# Reshaping a nanobody against PTS sugar transporter subunit IIA

The target is PTS sugar transporter subunit IIA from Limosilactobacillus fermentum.

Target sequence: MSLNVVLKKFTQISSYDEWIDKIFSVVKTGLPKNDIIRNINYRDSLGSSRIDKNLILPHIVNGELQESYVVISQINKAVRYIDCKPVSNAIVVVSKPNDPSVGSFIDRLVDDEFIQRICNGKLNNQKLRELLKGKR

Starting nanobody sequence: QVQLVESGGGLVQAGGTLKLSCAASGSGFRIYSRAWYRQAPGKQRELVASIGLSGGTYYADSVKGRFTISKDNAENTLYLRMNSLKPEDTAVYYCKALILVPGFFHLYWGQGTQVTVSS

Structure prediction before any mutation:
């Protein structure tokens, strides 16, 4: 059982739809990109995935995945999310059903410092590795 | 809508023991991780302890060995047993939960319960 946590930063993203499309153009999960986007769009139709002032958490579960993915993504200029509020940080979870490693990652979101370190504008691959090696 | 309600706070002498409870009310949700935070007057809110879905725990250094976080999934209740209390433990204690409602994770806060430790 394995979890892939990746950081993807983009510039020149002008909409939420473009942001999600760009993420799954560069992150290959083993599922067709359009299937992932369709799942995210369905989840978004049920309501906002905003979990903090400048952070959304789109979360999908798919039984055909070989591995689970957590994509931490940031854009340099906020876009309007489906709740009509700006956002520039996303954690997109593409998970196998009942994956304990995803649960362990998600559990850390109760810690305000964890969220702050993700969203403070200073995250890079080295800091992400340090953050993931931390407590719990 | 989910509500978190803390109880069990009060006045206690240094060296004493208290047990805080946080009950989650409502339906149609699944609780992932939960935490106790505290805020002393004039200070920033700080994480005291957390417990994850699988039961993994974290404790701040200032309380490690003295406080125990636990949960009762059947009652949707989070506990904090506080032993060997010190005046510096005086604070409002808040329950925080990461909760899955249909399709979404949300963070919920309780309204707090006062703990006062006198010498």
């Amino acid at each position: 059982m394995s979890l892939n946590v990746v950081l993807k930063k983009f510039t020149q993203i002008s909409s939420y739809d473009e942001w999600i499309d760009k993420i799954f153009s560069v992150v290959k999960t083993g599922l067709p990109k359009n299937d992932i986007i369709r799942n995210i769009n369905y989840r978004d139709s049920l309501g906002s995935s905003r979990i903090d002032k400048n952070l959304i958490l789109p979360h999908i579960v798919n039984g055909e995945l070989q591995e689970s993915y957590v994509v931490i993504s940031q854009i340099n200029k906020a876009v309007r999310y489906i709740d009509c509020k700006p956002v520039s940080n996303a954690i997109v979870v593409v998970s196998k059903p009942n994956d304990p490693s995803v649960g362990s990652f998600i559990d850390r979101l109760v810690d305000d410092e964890f969220i702050q370190r993700i969203c403070n504008g200073k995250l890079n691959n080295q800091k992400l590795r340090e953050l993931l090696k931390g407590k719990r | 809508q989910v509500q978190l309600v803390e109880s069990g706070g009060g006045l206690v002498q240094a060296g004493g023991t208290l047990k805080l409870s946080c009950a989650a009310s409502g339906s149609g949700f699944r609780i992932y991780s939960r935490a106790w935070y505290r805020q002393a007057p004039g200070k920033q809110r700080e994480l005291v302890a957390s417990i994850g879905l699988s039961g993994g725990t974290y404790y701040a250094d200032s309380v490690k060995g003295r406080f125990t976080i636990s949960k009762d999934n059947a009652e949707n209740t989070l506990y904090l047993r506080m032993n060997s209390l010190k005046p510096e433990d005086t604070a409002v204690y808040y329950c925080k939960a990461l909760i899955l409602v249909p399709g979404f994770f949300h963070l919920y806060w309780g309204q707090g319960t006062q703990v006062t430790v006198s010498s």

Every structure and every effect on binding described here is a computed prediction, not a measurement.

## CDR3 beside the target's helix and loop

The first trial substitutes L to A at position 98, in the binder's CDR3. Carrying it, the binder is predicted to attach far less firmly. L98 rests against I106 in a target helix, while the shorter alanine makes no lasting contact. Nearby packing also rearranges, with binder S33 losing touch with target V110. In this setting, the leucine's bulk seems to be missed. The starting design remains the reference, the best design so far and the one on which each trial builds.

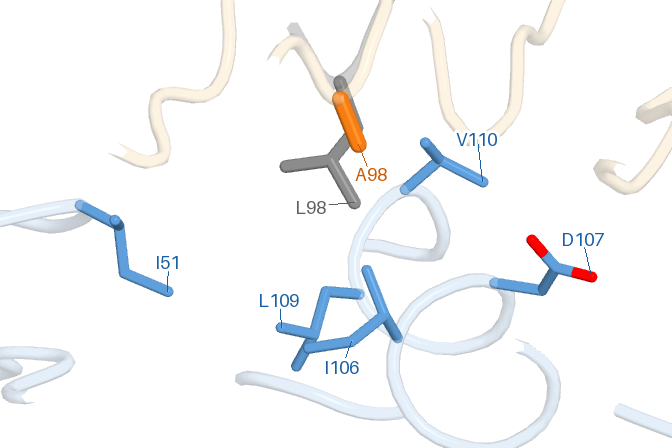
L to A at position 98 near target I106, D107 and V110, with the old side chain gray, the new one orange and target residues blue. Here and below, any dashes link polar atoms that lie close in one sampled model; the text follows the consensus of the predictions, so the two can differ.

H to R at position 106, also in CDR3, makes predicted binding stronger. The histidine only grazes target S48 and R50, whereas the arginine hydrogen bonds to the backbone of S48. Its long, flexible side chain, tipped with hydrogen bond donors, probably reaches this loop more easily. The variant becomes the reference.

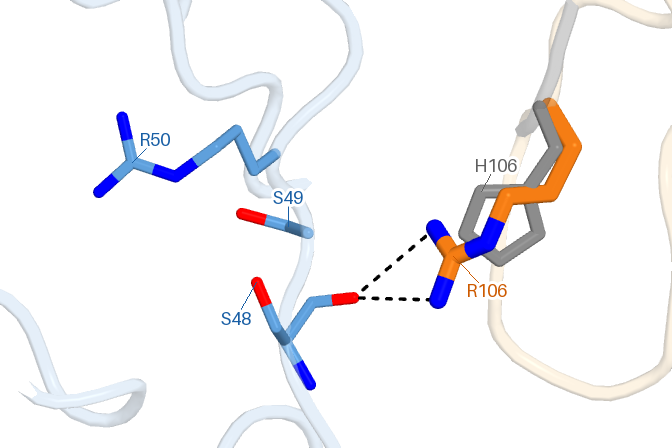
H to R at position 106, beside target S48, S49 and R50.

## Across the central contact surface

If the binder is given S to W at position 33, L to F at position 98 and F to Y at position 104, it is expected to bind far worse. In the reference, binder S33 meets target D107 and V110, L98 meets target I106, and F104 lies along target R43 and L46 through S48. The variant cannot be placed reliably, so its contacts are unknown. Each new side chain is larger, which makes crowding plausible.

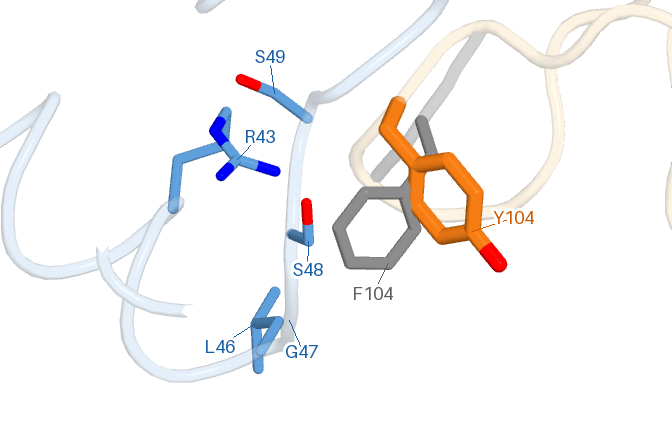
F to Y at position 104, laid onto the reference pose near target R43 and L46 through S49.

The next trial combines S to T at position 33, G to L at position 52 and K to R at position 96. Benchmarked against the reference, it ranks far lower for predicted binding. Binder T33 still hydrogen bonds to target D107, though no longer to its backbone, and L52 leans on the same aspartate. Binder R96 preserves the salt bridge to target D112 but drops lysine's hydrogen bond to the V110 backbone. The lost backbone bonds may matter, as may the added bulk.

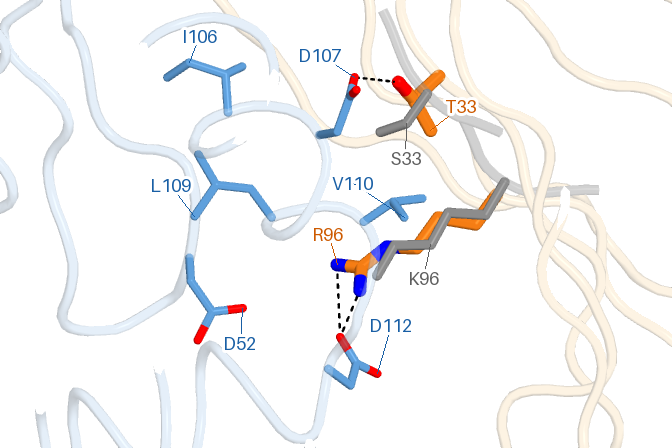
K to R at position 96 and S to T at position 33, with target D107, V110 and D112.

Carrying F to W at position 104, F to W at position 105 and R to Y at position 106, the binder is predicted to attach much less firmly. In the reference, F104 and R106 hold the target loop around S48, while F105 nestles against target L57, H59 and I106. No dependable pose emerges for the variant. The larger rings may not fit, but there are no new contacts to confirm that.

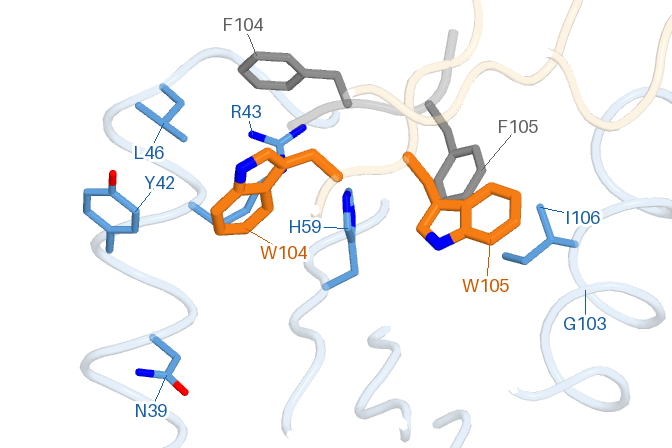
F to W at positions 104 and 105, with target R43, L46, H59 and I106.

## CDR1 and CDR2 at target D107

Together, S to G at position 33, L to T at position 53 and L to A at position 98 make predicted binding stronger. Binder L53 held target D107 only through its main chain. Threonine keeps that bond, adds one from its hydroxyl and packs against the aspartate, a more natural pairing than leucine beside a charge. Binder G33 gives up serine's packing but bonds to D107 through its own backbone, and A98 just brushes target I106 and V110.

The same alanine was costly alone, so its effect appears to depend on the surrounding sequence. Perhaps the smaller side chains together let the binder settle against the helix, though no single substitution can take the credit. All three join R106 in the new reference.

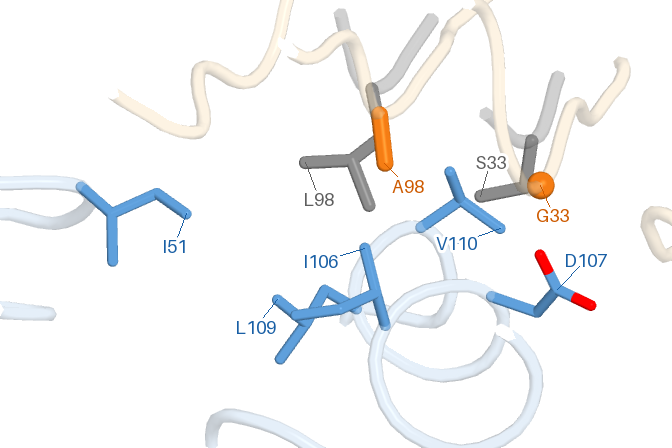
S to G at position 33 and L to A at position 98, with target I106, D107 and V110.

## The CDR3 flank and the CDR2 contact

If the binder receives F to Y at position 104, R to H at position 106 and L to W at position 107, it is expected to bind far worse. Binder F104 covers target L46 through S49, but tyrosine retains only G47. H106 loses the bond to target S48, and binder F105 slips off target H59. W107 extends leucine's packing on target I51 and L109 to V110 and I115, and bonds to the L109 backbone. Those gains apparently cannot offset the losses.

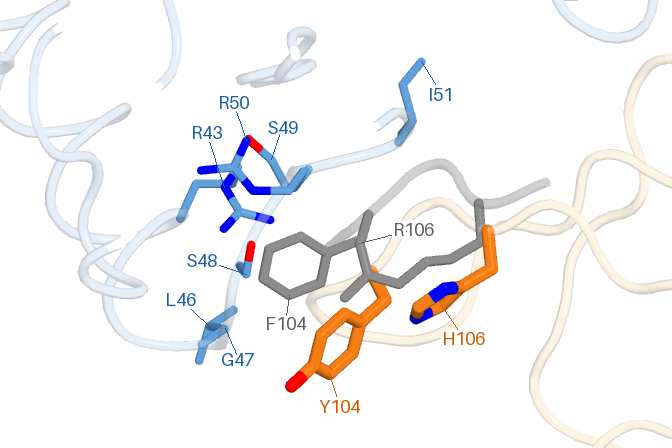
F to Y at position 104 and R to H at position 106, along target L46 through I51.

Against the reference, a variant with T to S at position 53, R to K at position 106 and L to H at position 107 ranks far lower for computed binding. Serine keeps the hydrogen bonds to target D107 but, lacking threonine's methyl group, loses the packing. Lysine fails to hold target S48, suggesting that positive charge alone is not enough there. Histidine trades nonpolar contact with target I51 and L109 for a bond to the L109 backbone.

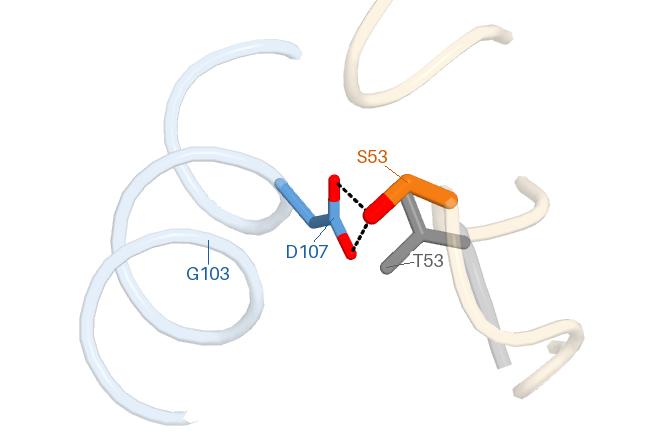
T to S at position 53, beside target G103 and D107.

## Along the target helix

With R to Q at position 30, Y to L at position 32 and A to R at position 97, the binder is predicted to attach far less firmly. Binder Y32 spans target G103 and I106, while leucine reaches only I106, and neighboring binder G33 loses its bond to target D107. Position 30 gives up a faint contact with target N98, and position 97 still only skims target V110. A loosened CDR1 is one possible explanation.

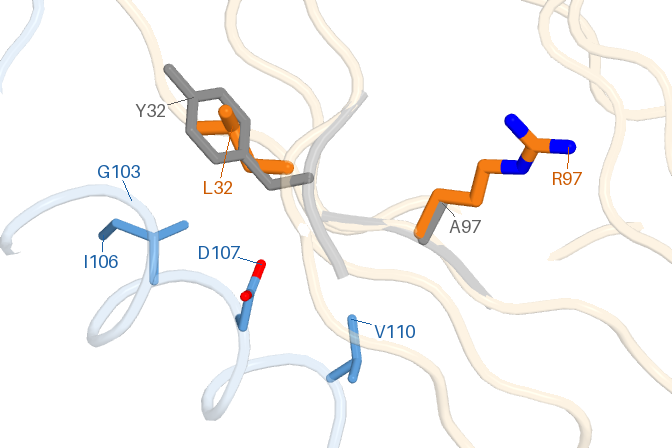
Y to L at position 32 and A to R at position 97, with target G103, I106 and V110.

Combining Y to R at position 32, S to G at position 50 and F to Y at position 105 makes modelled binding much weaker. Position 32 again keeps target I106 and loses G103, hinting that a broad ring covers this part of the helix better. Position 50 loses a light touch on target V110, and binder L47 parts from target R136. Y105 has the same partners as phenylalanine, so the contacts do not reveal whether its hydroxyl costs anything.

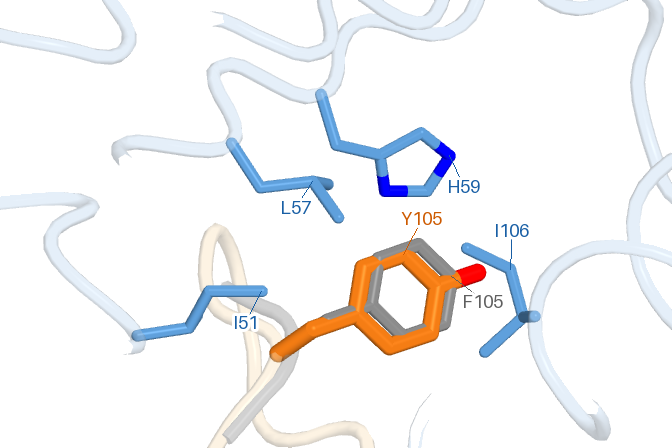
F to Y at position 105, among target I51, L57, H59 and I106.

Given G to A at position 33, K to R at position 96 and L to F at position 107, the binder is expected to bind far worse. Alanine adds packing on target D107 and V110, phenylalanine adds V110, and binder L47 picks up target D111. Arginine retains lysine's hydrogen bond and salt bridge, losing only its packing on target V110. These contacts do not explain so large a drop.

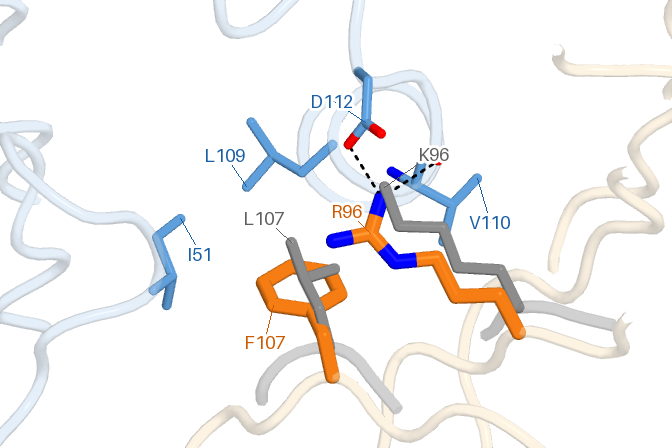
K to R at position 96 and L to F at position 107, with target I51, L109, V110 and D112.

## The loop around target S48

Compared with the reference, a variant with F to H at position 104, R to Q at position 106 and L to V at position 107 ranks far lower for predicted binding. H104 merely brushes target R43 and S48, where phenylalanine lay along the loop. Q106 lacks the bond to the target's S48 backbone, and V107 loses target I51 and scarcely reaches L109. These shorter side chains probably leave CDR3 with too little grip.

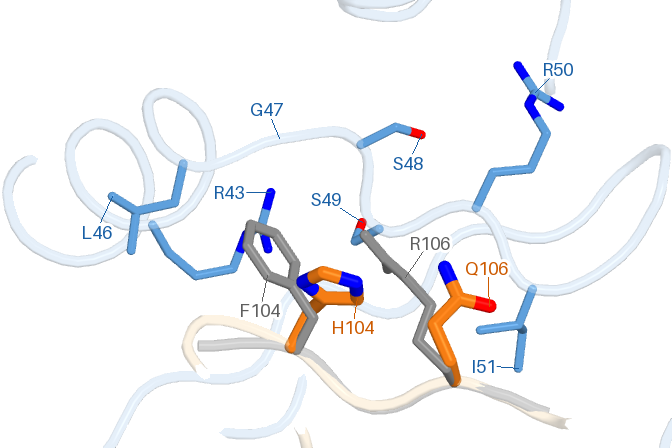
F to H at position 104 and R to Q at position 106, near target R43 and L46 through I51.

## CDR1 against the helix

Carrying only G to N at position 33, the binder is predicted to attach much less firmly. Glycine bonds to target D107 through its own backbone. Asparagine instead bonds to the backbone of D107 and presses against D107 and V110. This isolated substitution suggests that, in the current reference, a side chain here disturbs a close fit even while adding contact.

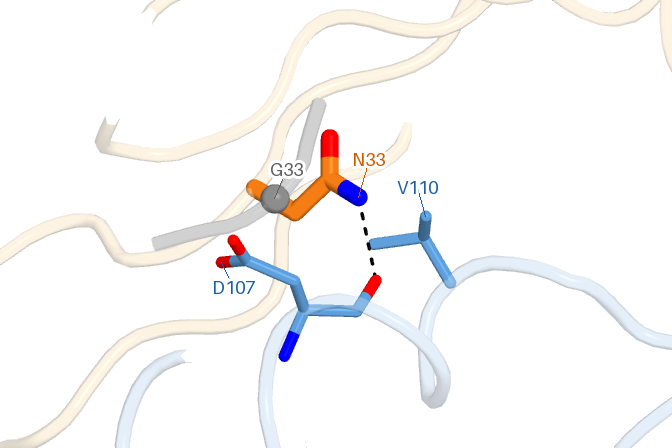
G to N at position 33, beside target D107 and V110.

Y to I at position 32, G to K at position 33 and G to N at position 52 together make predicted binding far weaker. The original residues face target G103, I106 and D107, but the variant's placement is too uncertain to read. Adding side chains where glycines approach the helix may obstruct it.

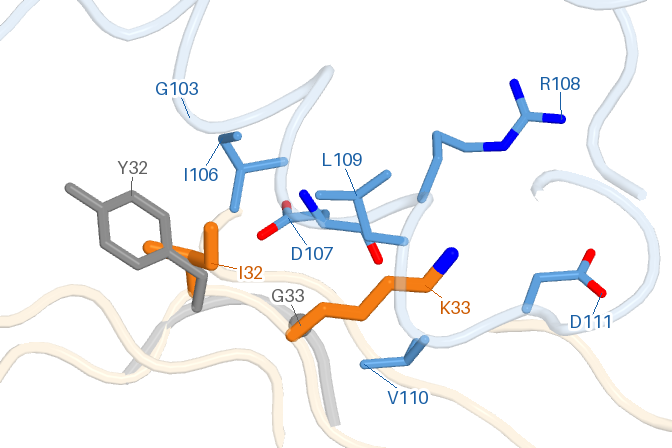
Y to I at position 32 and G to K at position 33, laid onto the reference pose near target G103, I106, D107 and V110.

## CDR3's salt bridge and hydrophobic contacts

If the binder takes K to N at position 96, A to V at position 97 and F to I at position 105, it is expected to bind far worse. Short, neutral N96 still touches target V110 but loses both the bond to its backbone and the salt bridge to D112. V97 stays marginal, and I105 keeps phenylalanine's partners. The pose shifts, and binder F104 leaves target S48. Losing lysine's polar anchor is a plausible cause, though it is not isolated.

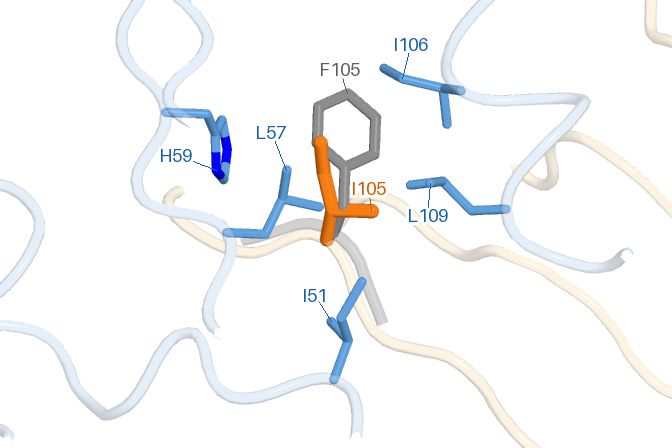
F to I at position 105, with target L57, H59 and I106.

Benchmarked against the reference, L to N at position 107 ranks far lower for modelled binding. Asparagine bonds to the backbone of target L109 but surrenders leucine's packing on I51 and L109. Elsewhere, binder F104 and R106 both let go of target S48, and F105 exchanges target H59 for I51. New contacts from binder Y32 and L100 evidently do not compensate. Leucine may help seat the surrounding CDR3 loop.

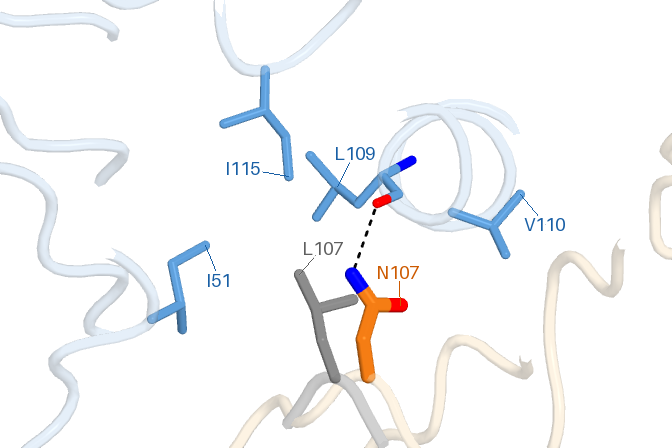
L to N at position 107, among target I51, L109, V110 and I115.

## The whole interface

The best design carries S to G at position 33, L to T at position 53, L to A at position 98 and H to R at position 106. It is predicted to bind far better than the start, with a confidently modelled interface.

Final sequence: QVQLVESGGGLVQAGGTLKLSCAASGSGFRIYGRAWYRQAPGKQRELVASIGTSGGTYYADSVKGRFTISKDNAENTLYLRMNSLKPEDTAVYYCKAAILVPGFFRLYWGQGTQVTVSS

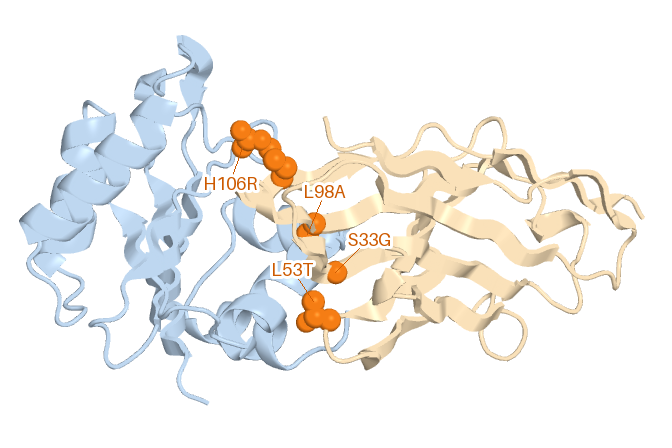
The final complex, with the target pale blue, the binder pale orange and the side chains that differ from the start as orange spheres.

At the target helix, the predictions favor a binder with glycine at position 33 and a small hydrogen bonding threonine at 53, both engaging target D107, with aromatic Y32 covering target G103 and I106. Alanine at 98 is favored only alongside the other retained substitutions. Binder K96 and framework Y37 anchor target V110 and D112. Binder A35 adds packing on V110, and L47 and Y58 meet target R136, although positions 35, 37, 47 and 58 were never varied.

Further along CDR3, the predictions favor phenylalanine at 104 on the target's L46 to S49 loop, phenylalanine at 105 against target L57, H59 and I106, arginine at 106 reaching the target's S48 backbone, and leucine at 107 on target I51 and L109. Single substitutions support the choices at 33, 106 and 107, while the other preferences rest on combined changes.

The predictions disfavor a larger residue at 33, a polar replacement at 107 and enlarging several interface residues at once. Extra contacts alone are a poor guide here, since several variants gain them and still fall far behind in predicted binding.